# Substitutions in an antibody Fv against a bacterial copper chaperone

An arginine at the end of a strand is the most distinctive residue of this site on a copper chaperone from Oxalobacteraceae. Both chains of the starting antibody Fv reach it, surrounding it with aromatic rings and acidic side chains.

Target sequence: MQTAVLNIEGMEDVACADKITELLRGIPGVSDAQVSLRDSIASVLLDASRVTPPMLARQLSAAGYPAAAREAAGGCCGGCCGG

Starting Fv: VH: DVQLQESGPSLVKPSQTLSLTCSVTGDSISFGEWSWIRKFPGNRLEYMGFVLYTGSTYYNPSLKSRISITRDTSKNQYYLDLNSVTTEDTATYYCANGDLAYWGQGTLVTVSA VL: DIVLTQSPATLSVTPGNSVSLSCRASQSISRFLHWYQQKSHESPRLLIKYASKLLSGIPSRFSGSGSGTDFTLSINSVETEDFGMYFCQQAYGDPWTFGGGTKLEIK

That arginine is target R70. Binder residues are marked HC (heavy chain) or LC (light chain), and numbering runs sequentially along each chain rather than following an antibody scheme. Every structure and every effect on binding here is a computational prediction, not a measurement. Each variant is built on and compared with the template, the best design so far.

Variant 1. HC F50->M + LC R31->N alters a CDR-H2 ring lying against target V5, R70 and A72, and a CDR-L1 arginine salt-bridged to target E9. The modelled interaction gets weaker. No reliable pose emerges, and although losing either the ring or the charge could be responsible, the pair cannot separate them.

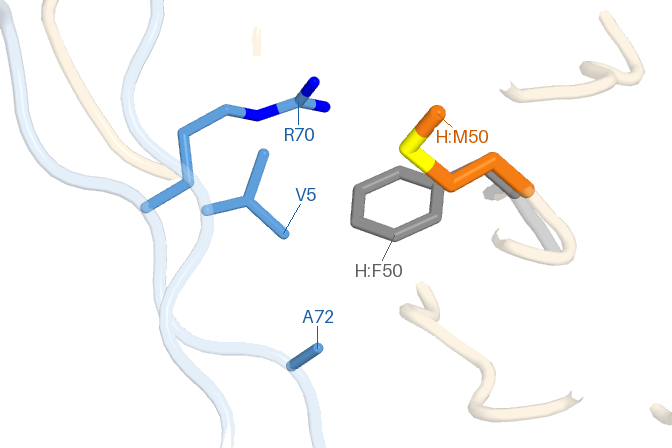
HC F50->M, laid onto the template's pose, with the old side chain gray, the new one orange and target V5, R70 and A72 blue. The close-ups each come from a single predicted structure, whose polar contacts are dashed; the text follows the consensus of the predictions, so the two can differ.

Variant 2. HC Y53->F removes the hydroxyl from a CDR-H2 ring resting on target Q34 and S43. This variant is predicted to bind worse, and its placement is uncertain. A purely nonpolar ring may suit these polar neighbours less well.

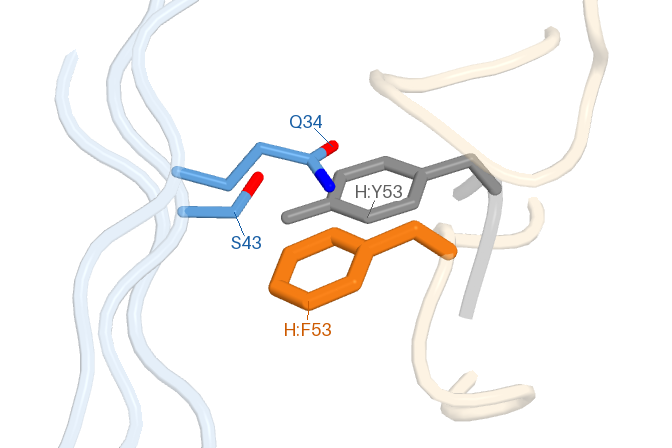
HC Y53->F beside target Q34 and S43.

Variant 3. LC D94->E lengthens a CDR-L3 acid that forms a salt bridge with target R70 and a hydrogen bond to the backbone of target E71. Predicted binding worsens. The new contacts are unresolved, but since the charge is unchanged, reach probably matters here.

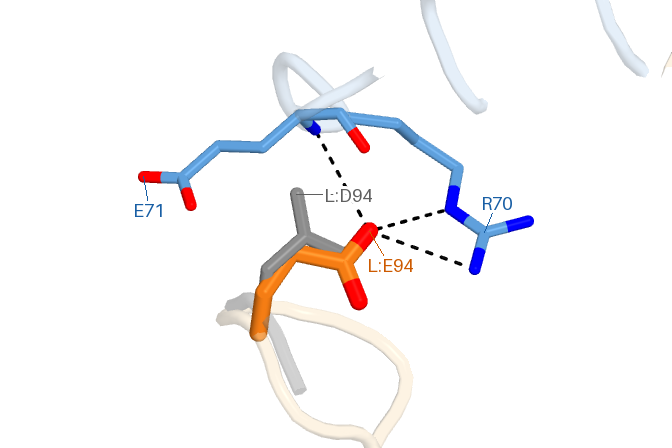
LC D94->E with target R70 and E71.

Variant 4. HC Y58->V + LC A91->N replaces a CDR-H2 tyrosine that grazes target E71 and A73, and a CDR-L3 alanine whose backbone hydrogen-bonds to target N7. The result is a weaker modelled interaction with no dependable geometry. Asparagine might crowd the backbone bond, though either substitution could be the cause.

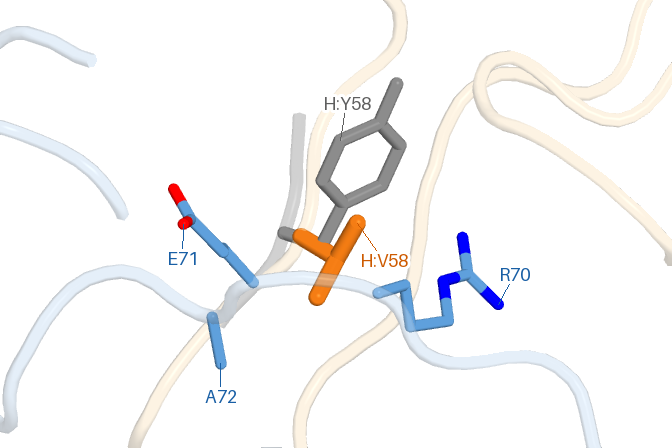
HC Y58->V near target R70, E71 and A72.

Variant 5. LC R31->Y puts a neutral ring in place of the arginine paired with target E9. The Fv is predicted to bind worse and cannot be placed reliably. As in variant 1, the positive charge is gone, which suggests that the salt bridge is useful.

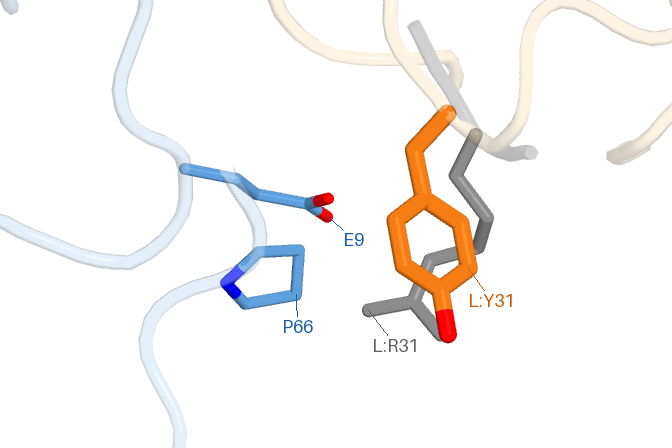
LC R31->Y beside target E9 and P66.

Variant 6. HC W34->Y shrinks a CDR-H1 aromatic that leans on target R38. Predicted binding is about the same, and the template keeps its tryptophan. The tyrosine makes no lasting contact with the target, so this packing appears dispensable.

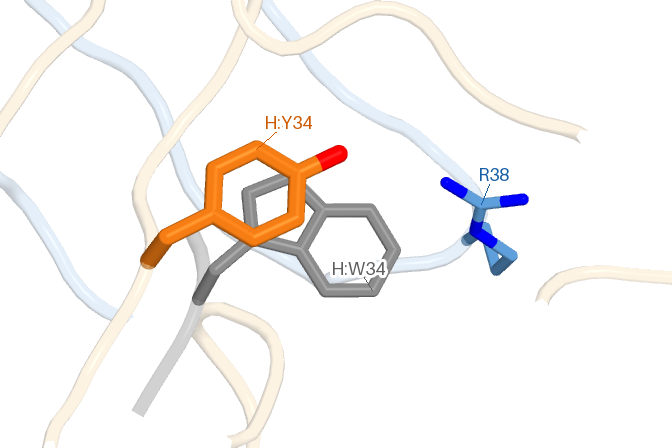
HC W34->Y next to target R38.

Variant 7. LC Y50->H changes a CDR-L2 tyrosine that hydrogen-bonds to target N7 and the backbone of target I8, while lying against I8 and E9. The modelled interaction weakens, leaving the pose in doubt. Histidine is probably too short to reproduce this combination of bonding and packing.

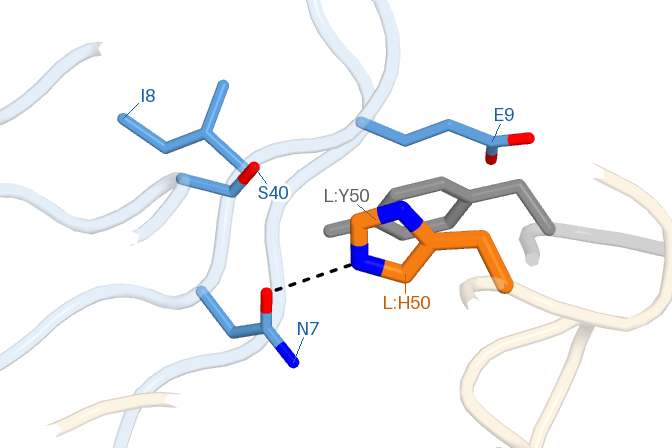
LC Y50->H among target N7, I8, E9 and S40.

Variant 8. HC G32->R adds a long, positive side chain where CDR-H1 only brushes target R38 and D39. Binding is predicted to be worse. No trustworthy structure shows why, but repulsion from target R38 may outweigh any attraction to its acidic neighbour.

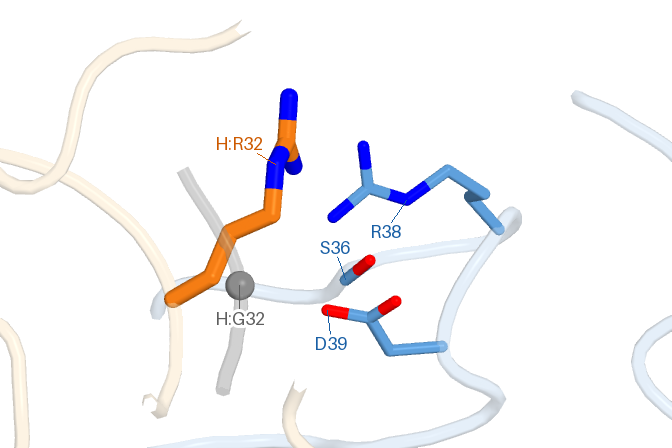
HC G32->R near target S36, R38 and D39.

Variant 9. LC F32->G deletes the CDR-L1 ring that covers target N7, P66, A67 and A68. The computed interaction is weaker and the arrangement unsettled. Glycine presumably leaves that patch uncovered and may also loosen the loop.

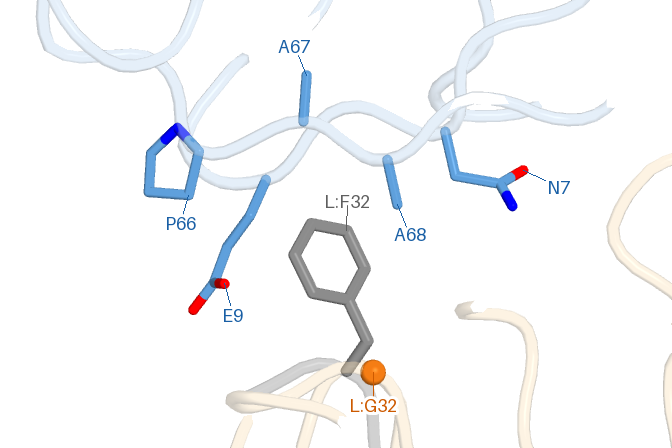
LC F32->G with target N7, E9, P66, A67 and A68.

Variant 10. HC D27->S + HC D99->E removes a CDR-H1 salt bridge to target R38 and lengthens a CDR-H3 acid sitting against the like-charged target D39. The pair is predicted to bind worse, with no clear pose. It plausibly gives up an attraction while keeping a repulsion, but neither effect is isolated.

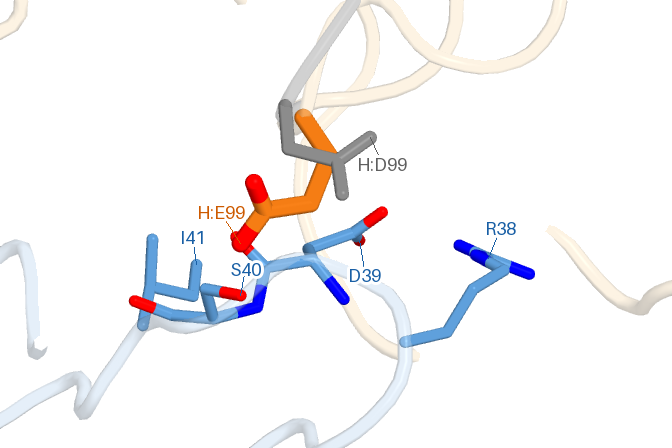
HC D99->E, laid onto the template's pose, with target R38, D39, S40 and I41.

Variant 11. HC S56->G trims a CDR-H2 serine in only glancing contact with target T3 and A73. The modelled interaction gets weaker, and the complex is poorly defined. Such faint contacts do not explain the loss, though added loop flexibility might.

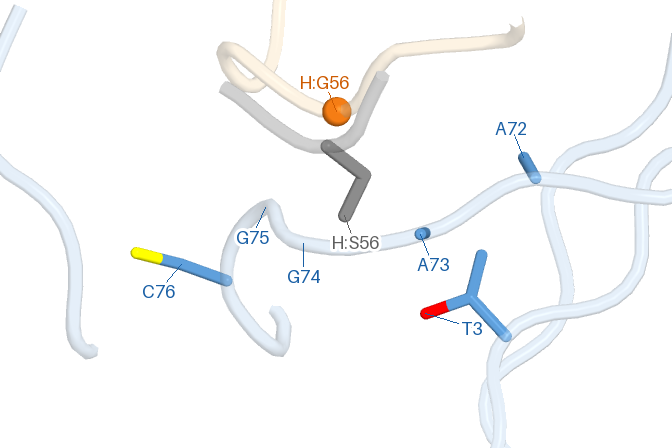
HC S56->G near target T3, A72, A73, G74, G75 and C76.

Variant 12. LC F32->I + LC K49->R exchanges the ring over target N7 and P66 to A68, along with a framework lysine hydrogen-bonded to target S40. Predicted binding declines, and the new contacts cannot be assigned. Hydrophobicity and charge are preserved, so shape probably matters at one or both positions.

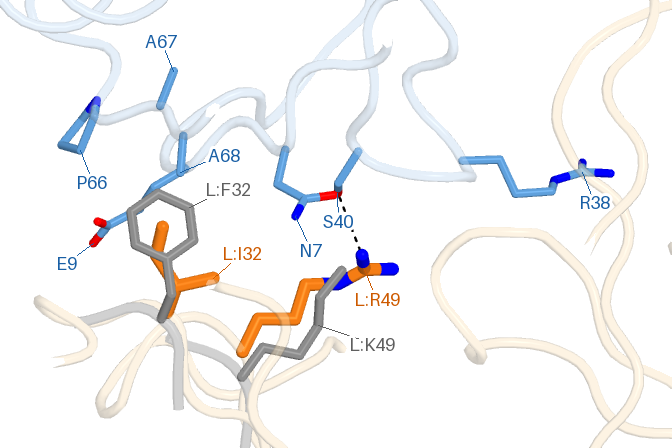
LC F32->I + LC K49->R with target N7, E9, R38, S40, P66, A67 and A68.

Variant 13. HC T57->Y enlarges a CDR-H2 residue whose backbone hydrogen-bonds to the backbone of target A73. The modelled interaction gets much stronger, and this variant becomes the template. Tyrosine keeps the bond and also lies against target A73, while HC Y53 gains a hydrogen bond to target Q34. The ring likely shelters the backbone pairing and steadies this stretch of the target, whose small alanines and glycines let a flat side chain approach closely.

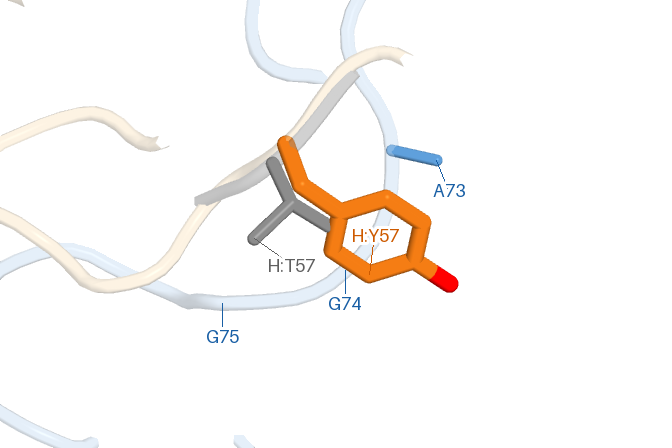
HC T57->Y beside target A73, G74 and G75.

Variant 14. HC G32->I places a branched hydrophobic side chain at the glycine that skims target R38 and D39. This variant is predicted to bind far worse. Isoleucine meets target I41, and LC D94 regains a salt bridge to target R70 that the template lacks. However, the hydrogen bonds from the HC E33 backbone to target D39 and from HC Y53 to target Q34 disappear, as does HC W34 packing against target R38. In this setting, the added bulk seems to displace its neighbours.

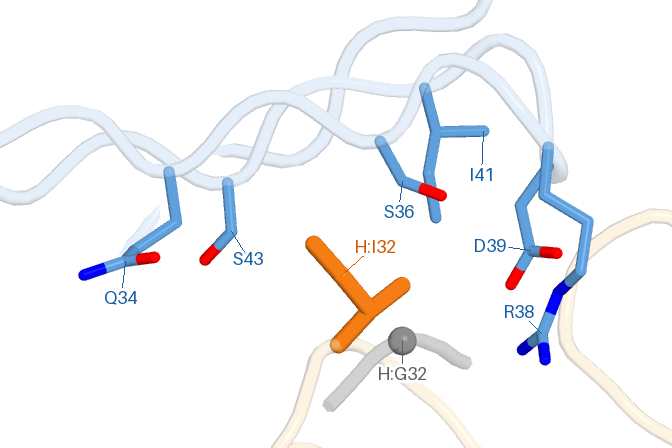
HC G32->I among target Q34, S36, R38, D39, I41 and S43.

Variant 15. HC T54->D introduces an acid at a CDR-H2 position that just reaches target G75. Predicted binding improves, and the substitution joins HC Y57 in the template. Aspartate hydrogen-bonds to target T3, and LC Y50 now touches target S40, although HC Y47 loses a hydrogen bond to target R70. A carboxylate is a good acceptor for a threonine hydroxyl, which may account for the gain.

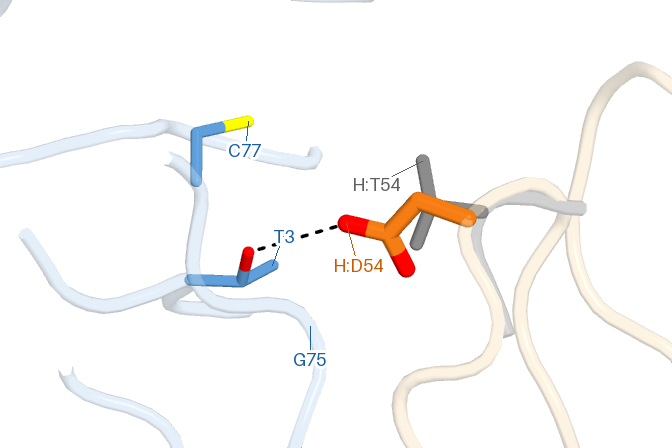
HC T54->D with target T3, G75 and C77.

Variant 16. HC E33->Q neutralizes a CDR-H1 glutamate that pairs with target R70, rests on target I41 and bonds through its backbone to target D39. The modelled interaction becomes weaker. Glutamine retains the packing and backbone bond but loses the salt bridge, so charge is the likely cause. LC D94 picks up target R70, apparently without making up the difference.

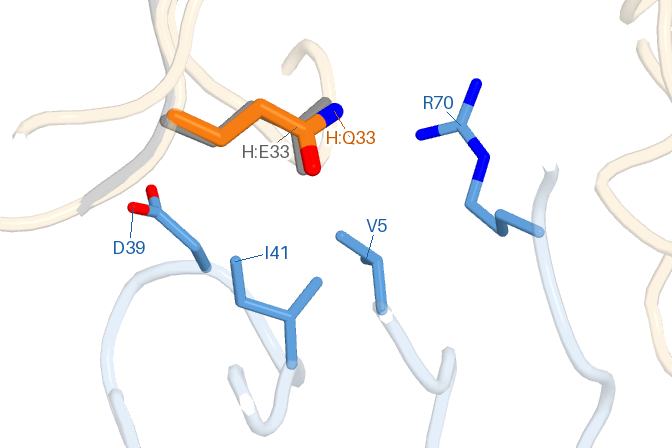
HC E33->Q among target V5, D39, I41 and R70.

Variant 17. HC D27->E + HC F50->D lengthens the acid paired with target R38 and replaces the ring against target R70 with a carboxylate. Predicted binding falls sharply, and no credible pose remains. Together with variant 1, this suggests that the ring is valuable, even compared with a charge complementary to arginine. Both variants carry a second substitution, however, so the inference is tentative.

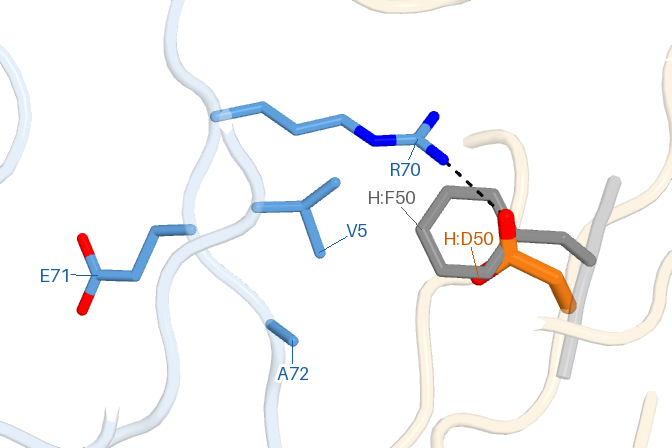
HC F50->D near target V5, R70, E71 and A72.

Variant 18. HC G32->I + HC Y53->D changes the glycine now at the fringe of target Q34, R38 and D39, and the tyrosine lying on target Q34 and S43. The pair is predicted to bind better and becomes the template. Isoleucine nestles against target Q34, S36 and I41 and bonds through its backbone to target D39, while the aspartate has no persistent target contact. Target R38 trades HC D27 and HC W34 for a salt bridge with HC D1 and packing with HC F31. The HC S30 backbone bonds to target S36, and LC Y50 leaves target S40. Shrinking HC Y53 may give isoleucine room it lacks in variant 14, but HC D54 is also present now, so no single substitution can take the credit.

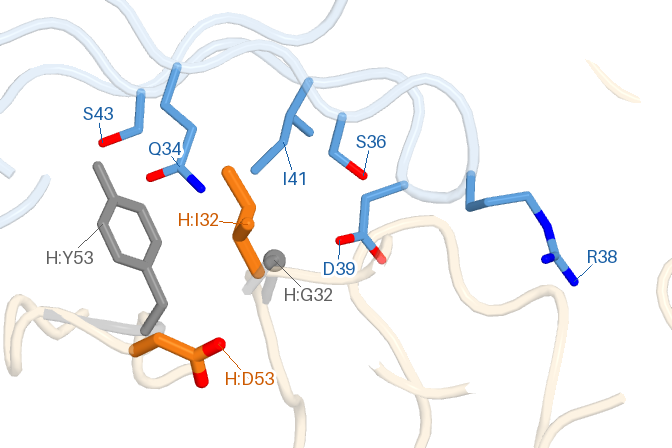
HC G32->I + HC Y53->D with target Q34, S36, R38, D39, I41 and S43.

The best design overall is variant 18, carrying HC G32->I + HC Y53->D + HC T54->D + HC T57->Y. Its interface is confidently modelled, and it is predicted to bind far better than the starting Fv.

Final Fv: VH: DVQLQESGPSLVKPSQTLSLTCSVTGDSISFIEWSWIRKFPGNRLEYMGFVLDDGSYYYNPSLKSRISITRDTSKNQYYLDLNSVTTEDTATYYCANGDLAYWGQGTLVTVSA VL: DIVLTQSPATLSVTPGNSVSLSCRASQSISRFLHWYQQKSHESPRLLIKYASKLLSGIPSRFSGSGSGTDFTLSINSVETEDFGMYFCQQAYGDPWTFGGGTKLEIK

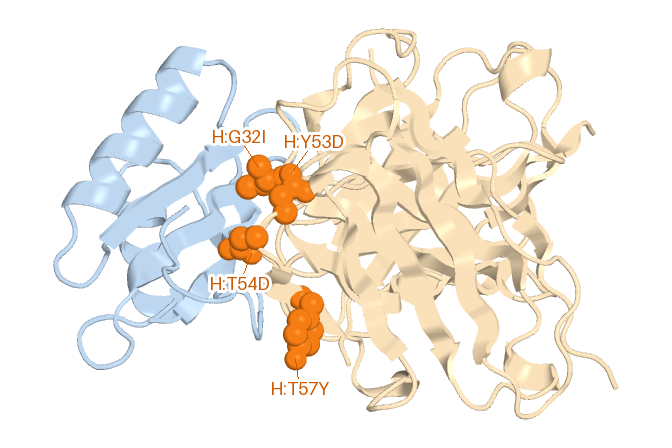
The whole final complex, with the target pale blue, the binder pale orange and the side chains that differ from the start as orange spheres.

Around target R70, the predictions favor an acid at HC 33 and, less certainly, an aromatic ring at HC 50. Beside target A73, they favor a backbone pairing backed by tyrosine at HC 57, the largest single gain. Short acids suit LC 94 and HC 54, although in the final model it is HC S56 that hydrogen-bonds to target T3. Along target N7 to E9, the preferred set is a positive LC R31, a flat LC F32 and a hydrogen-bonding LC Y50. Target D39 is held by hydrogen bonds from CDR-H1 and CDR-H3, and the adjoining patch at target I41 takes isoleucine at HC 32, a benefit seen only with aspartates at HC 53 and HC 54.

The predictions argue against removing the charges of HC E33 or LC R31, shrinking LC F32 or LC Y50, and placing glycine at HC 56 or phenylalanine at HC 53. They also disfavor enlarging HC 32 while its neighbours stay unchanged.